Substitutions in a nanobody directed at an Endozoicomonas ABM domain protein

An aspartate on a helix was the most distinctive residue of this site on the target, an ABM domain-containing protein from Endozoicomonas. Around it lay leucines, histidines and a tryptophan. Every structure and every effect on binding described here was computed, not measured.

Target sequence: MKELPAFCSIHPYFRVKPERMDSFSQLMTDFVERTQNEEGVIFYGFTCHGNEVLCREAYINAHALLHHLDNVADLLDEASKIAELTRLEIHGSEADITHLREPLAKWQPDFYTFKLGFIH

Starting nanobody sequence: QVQLVESGGRLVQTGGSLRLSCAASGDLSSINEMGWFRQAPGKEREFVAAIGQRSGFAYYADSVAGRFTISRDNAKNTVALQMNSLKPEDTAIYYCAALKLPGSLGVYDYWGQGTQVTVSS

Modelled complex:
């Protein structure tokens, strides 16, 4: 049996104060620049619908994801001043999710355990 | 350019506790993460725990989760490993390690000389 791909992803949903969209756009640039050199990131990008912003991001494992959150901790603090985190999803294997429950608890994430699929 | 010095390793009995400390010096501006590895005789070096230098997010190997706690003191540039409920299989040389921004996870750039922990039956 071919092993399923091992990675985890985090999906933060932000509602940005409409008058602060220019400032948030600068933060998005800063997030991308800080993240692009991380060896554990698989993909990373922001998508927008009006003042609602989703970051689509994936990491090779829970350690890489926690490394990322530490790497951008100051930018997350800045984002919290001008946007609300309305939803946080974590997708991954049970093993990765087990590592993430306690560290991420303060953000009340919804956890989705990998069941079926692939990545090329 | 970064120097790591471990201390605190000694002989303890099964069920005992021990605290390791790692002092970092040199050009610390590039260090993103610090952690602990261990190597038992005849075995490969294995990851134990790591802690991020900005936010303090900690990550633990499954074998030590719930028993060991990694912590940091940024003012003193030290990282500590509190080891509780020690078992004979925790016997190893414990190494402090540091990872540069944004490094290759699992391949740490700087290493200490190690400190011996021995857990007797």
């Amino acid at each position: 049996m071919k092993e399923l791909p091992a990675f985890c992803s985090i999906h933060p949903y932000f509602r940005v104060k409409p008058e602060r969209m220019d400032s948030f756009s600068q933060l998005m640039t800063d997030f991308v620049e800080r993240t692009q050199n991380e060896e554990g990131v698989i993909f990373y990008g922001f998508t927008c619908h009006g003042n609602e912003v989703l970051c689509r991001e994936a990491y090779i494992n829970a350690h890489a994801l926690l490394h990322h959150l530490d790497n951008v901790a100051d930018l997350l603090d800045e984002a919290s001043k001008i946007a609300e985190l309305t939803r946080l999803e974590i997708h991954g294997s049970e093993a990765d999710i087990t590592h993430l429950r306690e560290p991420l608890a303060k953000w009340q994430p919804d956890f989705y355990t990998f069941k079926l699929g692939f990545i090329h | 350019q970064v120097q790591l010095v471990e201390s605190g390793g000694r002989l303890v009995q099964t069920g005992g506790s021990l605290r390791l400390s790692c002092a970092a010096s040199g050009d610390l501006s590039s260090i993103n993460e610090m952690g602990w590895f261990r190597q038992a005789p005849g075995k490969e070096r294995e990851f134990v725990a790591a802690i991020g230098q900005r936010s303090g997010f900690a990550y633990y190997a499954d074998s030590v989760a719930g028993r060991f706690t990694i912590s940091r003191d940024n003012a003193k540039n030290t990282v500590a490993l509190q080891m509780n409920s020690l078992k004979p299989e925790d016997t190893a040389i414990y190494y402090c390690a540091a990872l540069k921004l944004p490094g290759s996870l699992g391949v740490y750039d700087y290493w200490g000389q190690g400190t011996q922990v021995t857990v007797s039956s």

Residues are numbered sequentially along each chain, not by an antibody scheme. In the starting model, binder residues Q53 to G56 of CDR2 made backbone hydrogen bonds to that aspartate, target D70. Binder F57 and Y59 covered the neighbouring surface around target L66, while L105 of CDR3 rested against target H63, A64 and H67. Each round was compared with the best design so far, called the parent sequence.

Round 1 changed the binder's Y to N at position 59 and L to F at position 105, and predicted affinity decreased sharply. Y59 had contacted target A62, H63, L66 and H99, and L105 had also leaned on target H63. The variant could not be placed reliably. Either the loss of a ring at 59 or the added bulk at 105 may have been responsible, and neither change was kept.

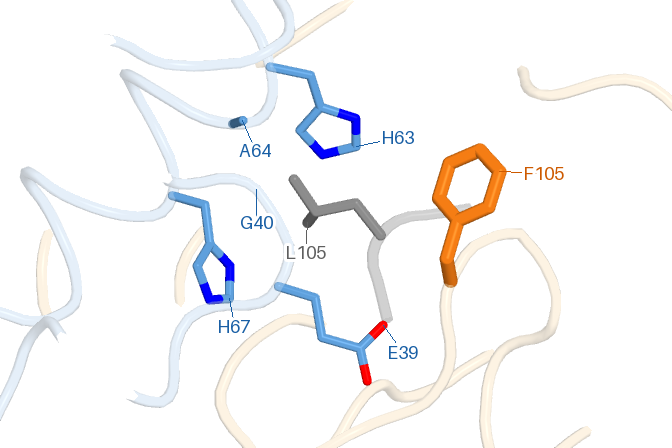
L to F at position 105, with the variant laid onto the parent's pose, the old side chain gray, the new one orange, and target residues including H63, A64 and H67 blue. Here and below, any dashes link polar atoms that lie close in one sampled model; only those that persist from model to model count as bonds in the text.

Round 2 substituted N to I at position 32, and predicted binding improved. This CDR1 residue gave up a hydrogen bond to target H67 but still packed against it, and the salt bridge from binder R54 to target D74 disappeared. A nonpolar side chain may have suited the histidine ring well enough to outweigh both losses. The variant became the parent sequence.

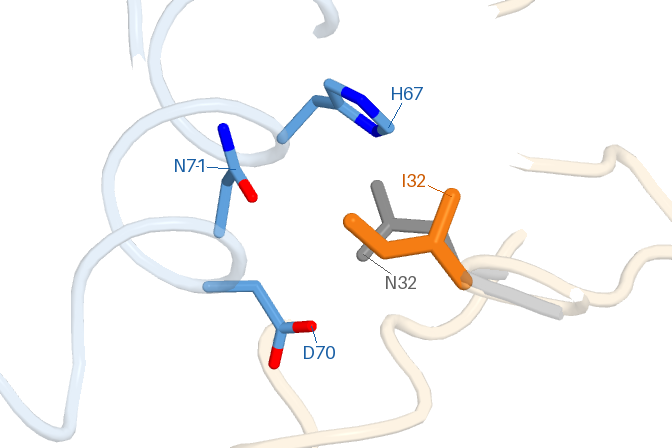
N to I at position 32, beside target H67, D70 and N71.

Round 3 combined S to A at position 55 with L to I at position 99, giving a better predicted binder. A55 lacked the serine's side-chain hydrogen bond to target D70 but packed against that residue and kept its backbone bond. Binder F57 also gained a backbone bond to D70. Position 99 went from grazing target H67 to having no consistent contact. The contacts pointed toward position 55, although this round alone could not separate the two. Both substitutions were carried forward.

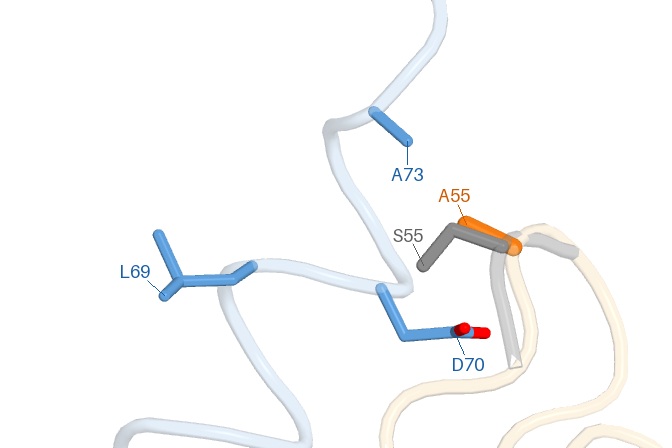
S to A at position 55, with target L69, D70 and A73.

In round 4, F to L at position 57 and Y to V at position 59 were predicted to destabilize the complex severely. In the parent, F57 lay against target L66, L69, D70 and W107, and Y59 reached from target A62 to H99. No dependable binding mode emerged for the variant, plausibly because two smaller aliphatic groups could not cover the surface that the rings had. The parent was retained.

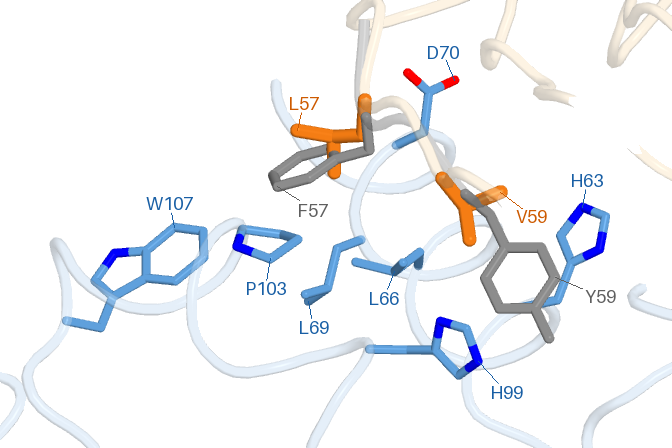
F to L at position 57 and Y to V at position 59, among target residues including L66, L69, H99 and W107.

Round 5 introduced G to A at position 56 and L to I at position 105, and predicted binding was reduced. A56 preserved the backbone bond to target D70. The nanobody shifted, however, so that residue 105 left target H63, A64 and H67 for N61, D96 and H99, and binder F47 and Y59 lost target H63. Isoleucine branches closer to the backbone than leucine, and alanine restricts a turn more than glycine, so either could have prompted the move. Both were dropped.

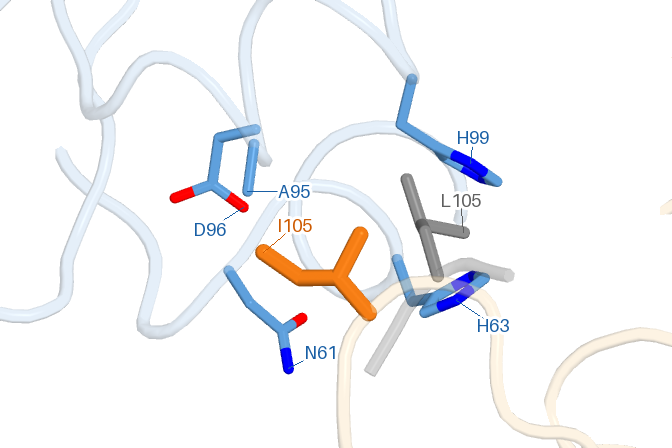
L to I at position 105, with the old binder laid onto the new pose near target N61, H63, D96 and H99.

Round 6 tested A to S at position 55, which was expected to reduce affinity greatly. A55 had both packed against target D70 and bonded to it through the backbone, whereas the serine variant had no trustworthy pose. This isolated a preference for alanine in the current parent, which was kept. Serine had been accommodated in earlier designs, so a simple lack of room was an unlikely explanation.

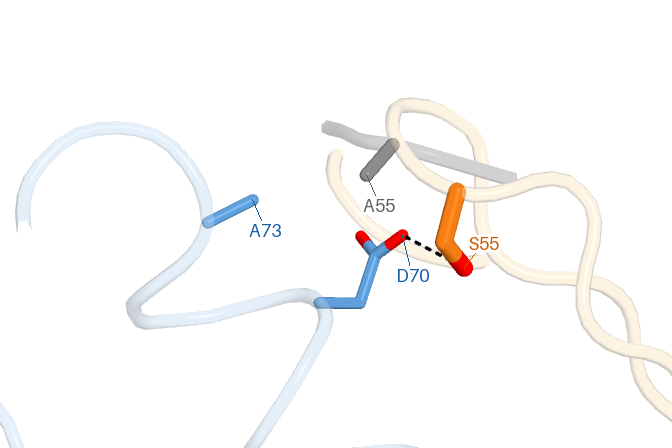
A to S at position 55, next to target D70 and A73.

Round 7 paired F to N at position 57 with G to N at position 103, and the result was a far poorer predicted binder. N57 held the backbone bond to target D70 but none of the ring's packing. In a displaced pose, N103 hydrogen-bonded to target N61, while binder E33 lost its bond to target H63. The new polar contacts apparently could not compensate for an uncovered hydrophobic patch, and the variant was discarded.

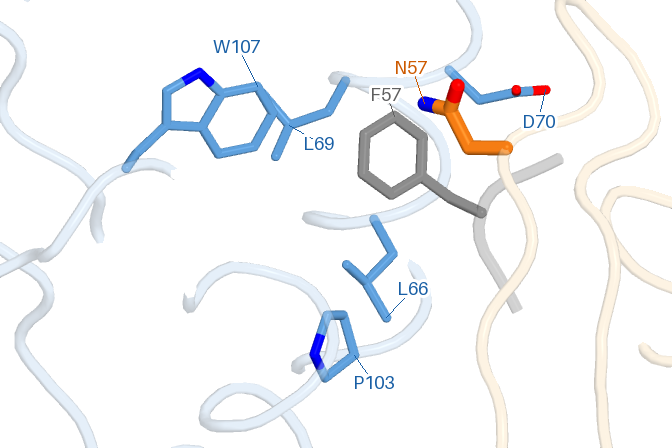
F to N at position 57, with target L66, L69, D70, P103 and W107.

With Q to L at position 53 and A to S at position 55 in round 8, predicted affinity fell steeply. The serine hydroxyl bonded to target D70, but binder residues 53 and 56 lost their backbone bonds to it, and binder I32 came away from target H67. An added side-chain bond thus seemed a poor exchange for a well-seated loop. The parent stayed in place.

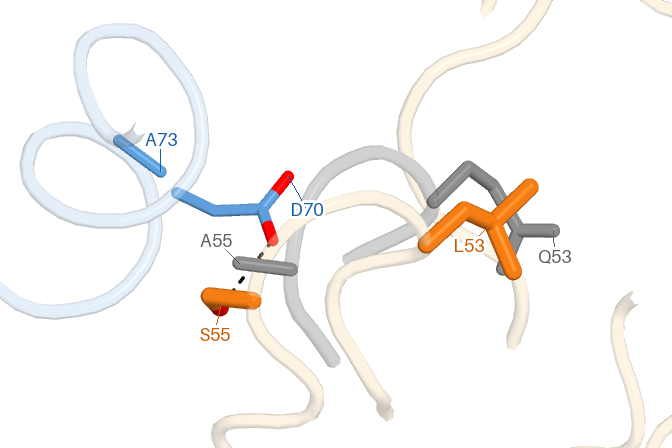
Q to L at position 53 and A to S at position 55, near target D70 and A73.

Round 9 changed L to E at position 105, and predicted binding was strongly reduced. Leucine had packed against target H63, A64 and H67, whereas glutamate found no lasting partner. The nanobody moved, breaking the hydrogen bond of its E33 and the packing of its F47 with target H63. Burying a carboxylate where leucine had sat was probably too costly, and the substitution was rejected.

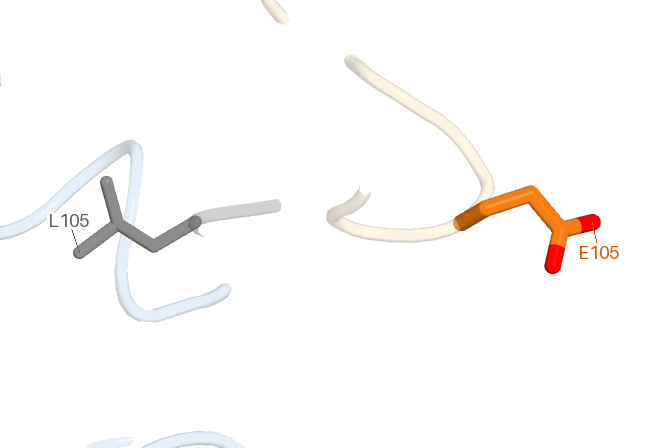
L to E at position 105, with the old binder laid onto the new pose and no target residue near enough to draw.

Round 10 made the substitutions I to E at position 32 and G to K at position 52, which were predicted to destabilize the complex markedly. I32 had rested on target H67, and G52 had only brushed target D70. The variant put charged side chains at both places and had no reliable docked arrangement, leaving their separate effects unresolved. Neither was adopted.

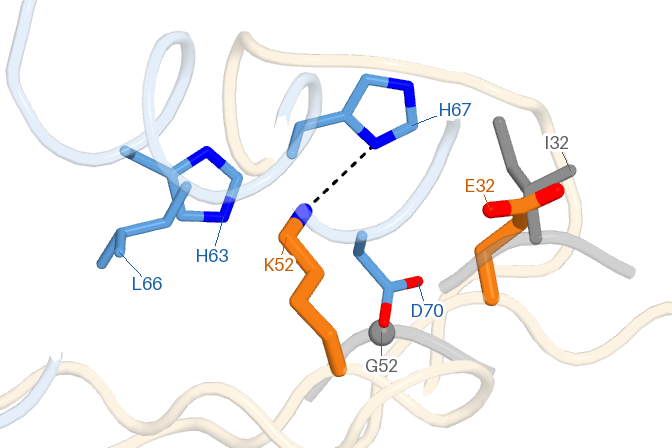
I to E at position 32 and G to K at position 52, with target H63, L66, H67 and D70.

In round 11, R to S at position 54 and F to M at position 57 produced a large decrease in predicted affinity. Binder R54 had sat near the like charge of target R34, but it had also packed against target D70 and N71. Any relief of repulsion was presumably outweighed by losing that packing, the ring at 57, or both. The variant's pose was too uncertain to tell, and the parent was kept.

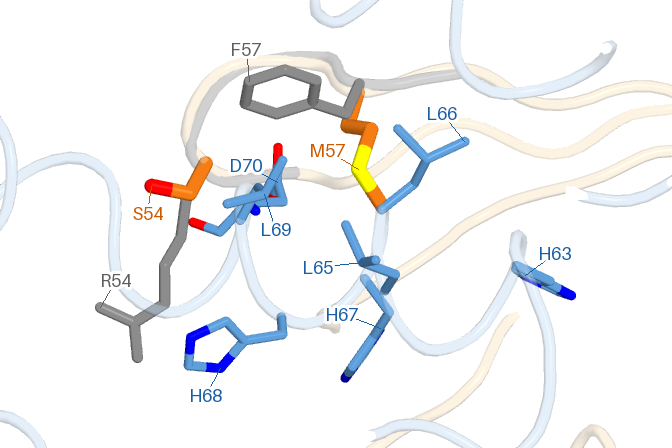
R to S at position 54 and F to M at position 57, with the variant laid onto the parent's pose beside target residues including L66, L69 and D70.

Round 12 examined F to L at position 57 alone, and predicted affinity decreased. Leucine still touched target L66, L69 and D70, but it no longer reached W107, and its backbone bond to D70 was gone. Hydrophobic character therefore seemed insufficient without the reach and flat shape of the ring. F57 remained.

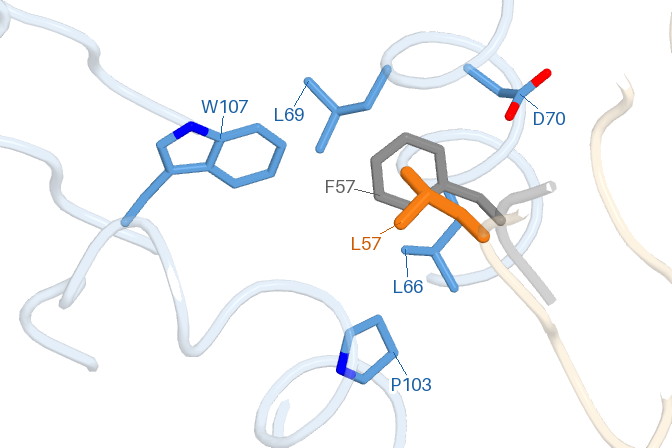
F to L at position 57, facing target L66, L69, D70, P103 and W107.

Round 13 examined G to K at position 52 alone, and the variant was a much poorer predicted binder. Glycine had lain just within reach of target D70, and with lysine no credible pose was found. Although a lysine near an aspartate might suggest a salt bridge, the long side chain probably crowded or distorted the loop. This substitution, again rejected, could by itself have accounted for round 10.

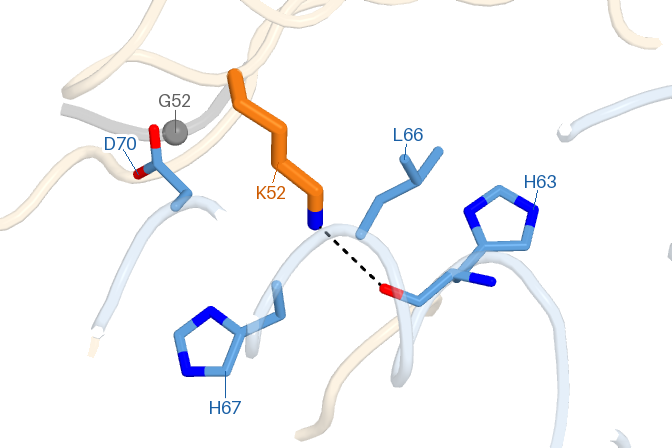
G to K at position 52, near target H63, L66, H67 and D70.

Round 14 joined F to L at position 57 with L to S at position 105, and predicted binding was greatly reduced. In an altered pose, L57 missed target L66 and W107, S105 merely skimmed target N61, and binder F47 and Y59 left target H63. The decline exceeded that with L57 alone, suggesting that L105 helped to hold the nanobody in position. The parent was unchanged.

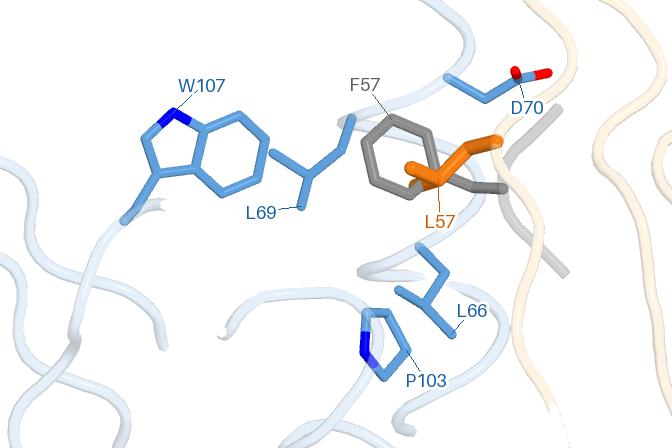
F to L at position 57, shown with target L66, L69, D70, P103 and W107.

Round 15 substituted F to V at position 57, a change expected to reduce affinity severely. Valine kept contact with target D70 but reached none of L66, L69 or W107, and the binder shifted on the target. It fared worse than leucine, consistent with a shorter side chain covering less of the patch, and was not retained.

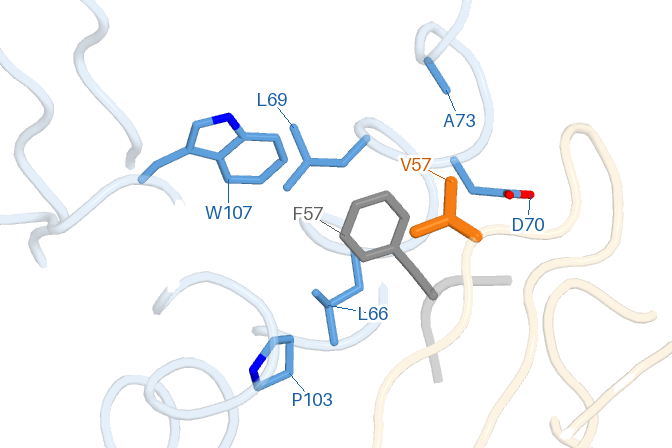
F to V at position 57, with target residues including L66, L69, D70 and W107.

Round 16 changed I to L at position 99 and L to N at position 101, and predicted affinity increased. Neither CDR3 position made a persistent contact with the target before or after, so the contacts did not explain the gain, and neither substitution could be credited alone. Both entered the parent sequence, returning position 99 to its starting residue.

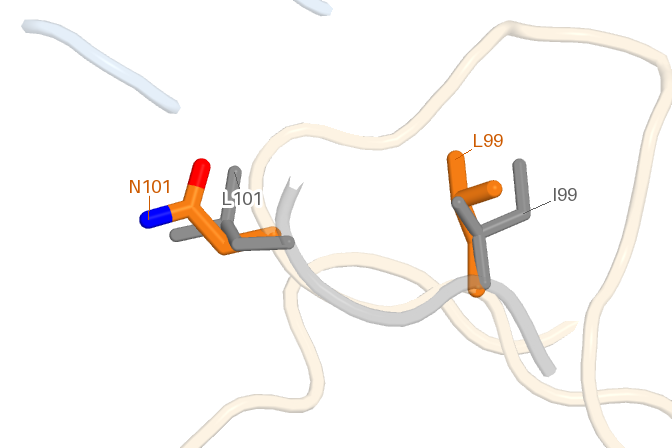
I to L at position 99 and L to N at position 101, with no target residue close enough to be shown.

In round 17, E to S at position 33 and F to R at position 57 were predicted to destabilize the complex greatly. E33 had hydrogen-bonded to and packed against target H63, and F57 had covered the hydrophobic patch. The variant could not be positioned with confidence. Serine may have been too short for the first role, or arginine too polar for the second, and both were set aside.

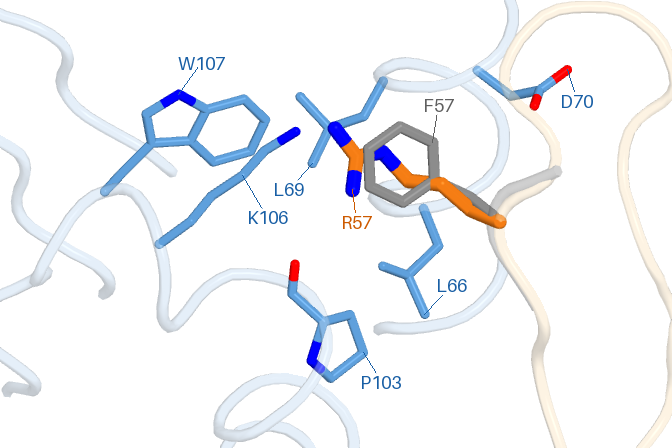
F to R at position 57, with the variant laid onto the parent's pose near target L66, L69, K106 and W107.

Round 18 combined A to N at position 55 with F to V at position 57, and predicted binding was far weaker. Both parent residues had packed against target D70 and bonded to it through the backbone, and no convincing pose survived their replacement. Valine had already been damaging alone, so the effect of asparagine remained unknown. The parent was retained.

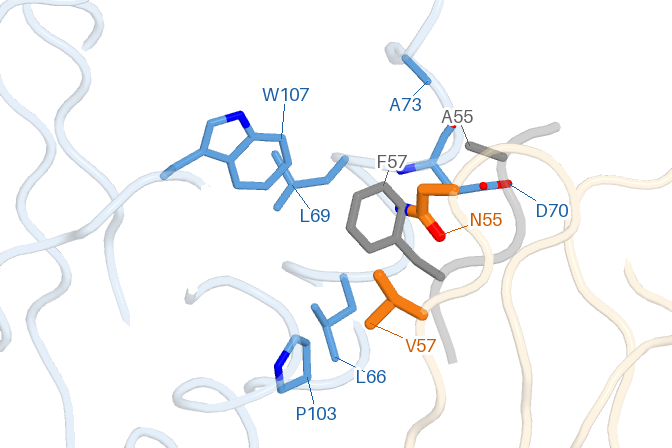
A to N at position 55 and F to V at position 57, with target residues including L66, D70, A73 and W107.

The best design overall came from round 16 and differed from the start by N to I at position 32, S to A at position 55 and L to N at position 101. It was a far better predicted binder than the starting nanobody, although its interface was modelled with only moderate confidence.

Final sequence: QVQLVESGGRLVQTGGSLRLSCAASGDLSSIIEMGWFRQAPGKEREFVAAIGQRAGFAYYADSVAGRFTISRDNAKNTVALQMNSLKPEDTAIYYCAALKNPGSLGVYDYWGQGTQVTVSS

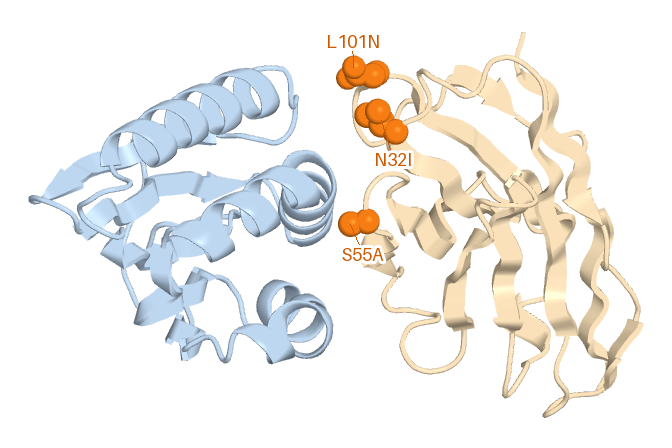
The whole final complex, with the target pale blue, the binder pale orange, and the side chains that differ from the start as orange spheres.

Against this target, the predictions favored a CDR2 loop that held target D70 through backbone hydrogen bonds, with glycine preferred to lysine at binder position 52 and alanine to serine at 55. They favored phenylalanine at 57 to span target L66, L69 and W107, leucine at 105 against target H63, A64 and H67, and nonpolar isoleucine over asparagine at 32 beside target H67. The binder's aromatic Y59 and hydrogen-bonding E33 added contacts around target H63, although neither was varied alone. The changes to avoid, by these predictions, were smaller side chains at 57, a negative charge at 105, and new polar contacts gained at the expense of hydrophobic packing or the backbone's hold on target D70.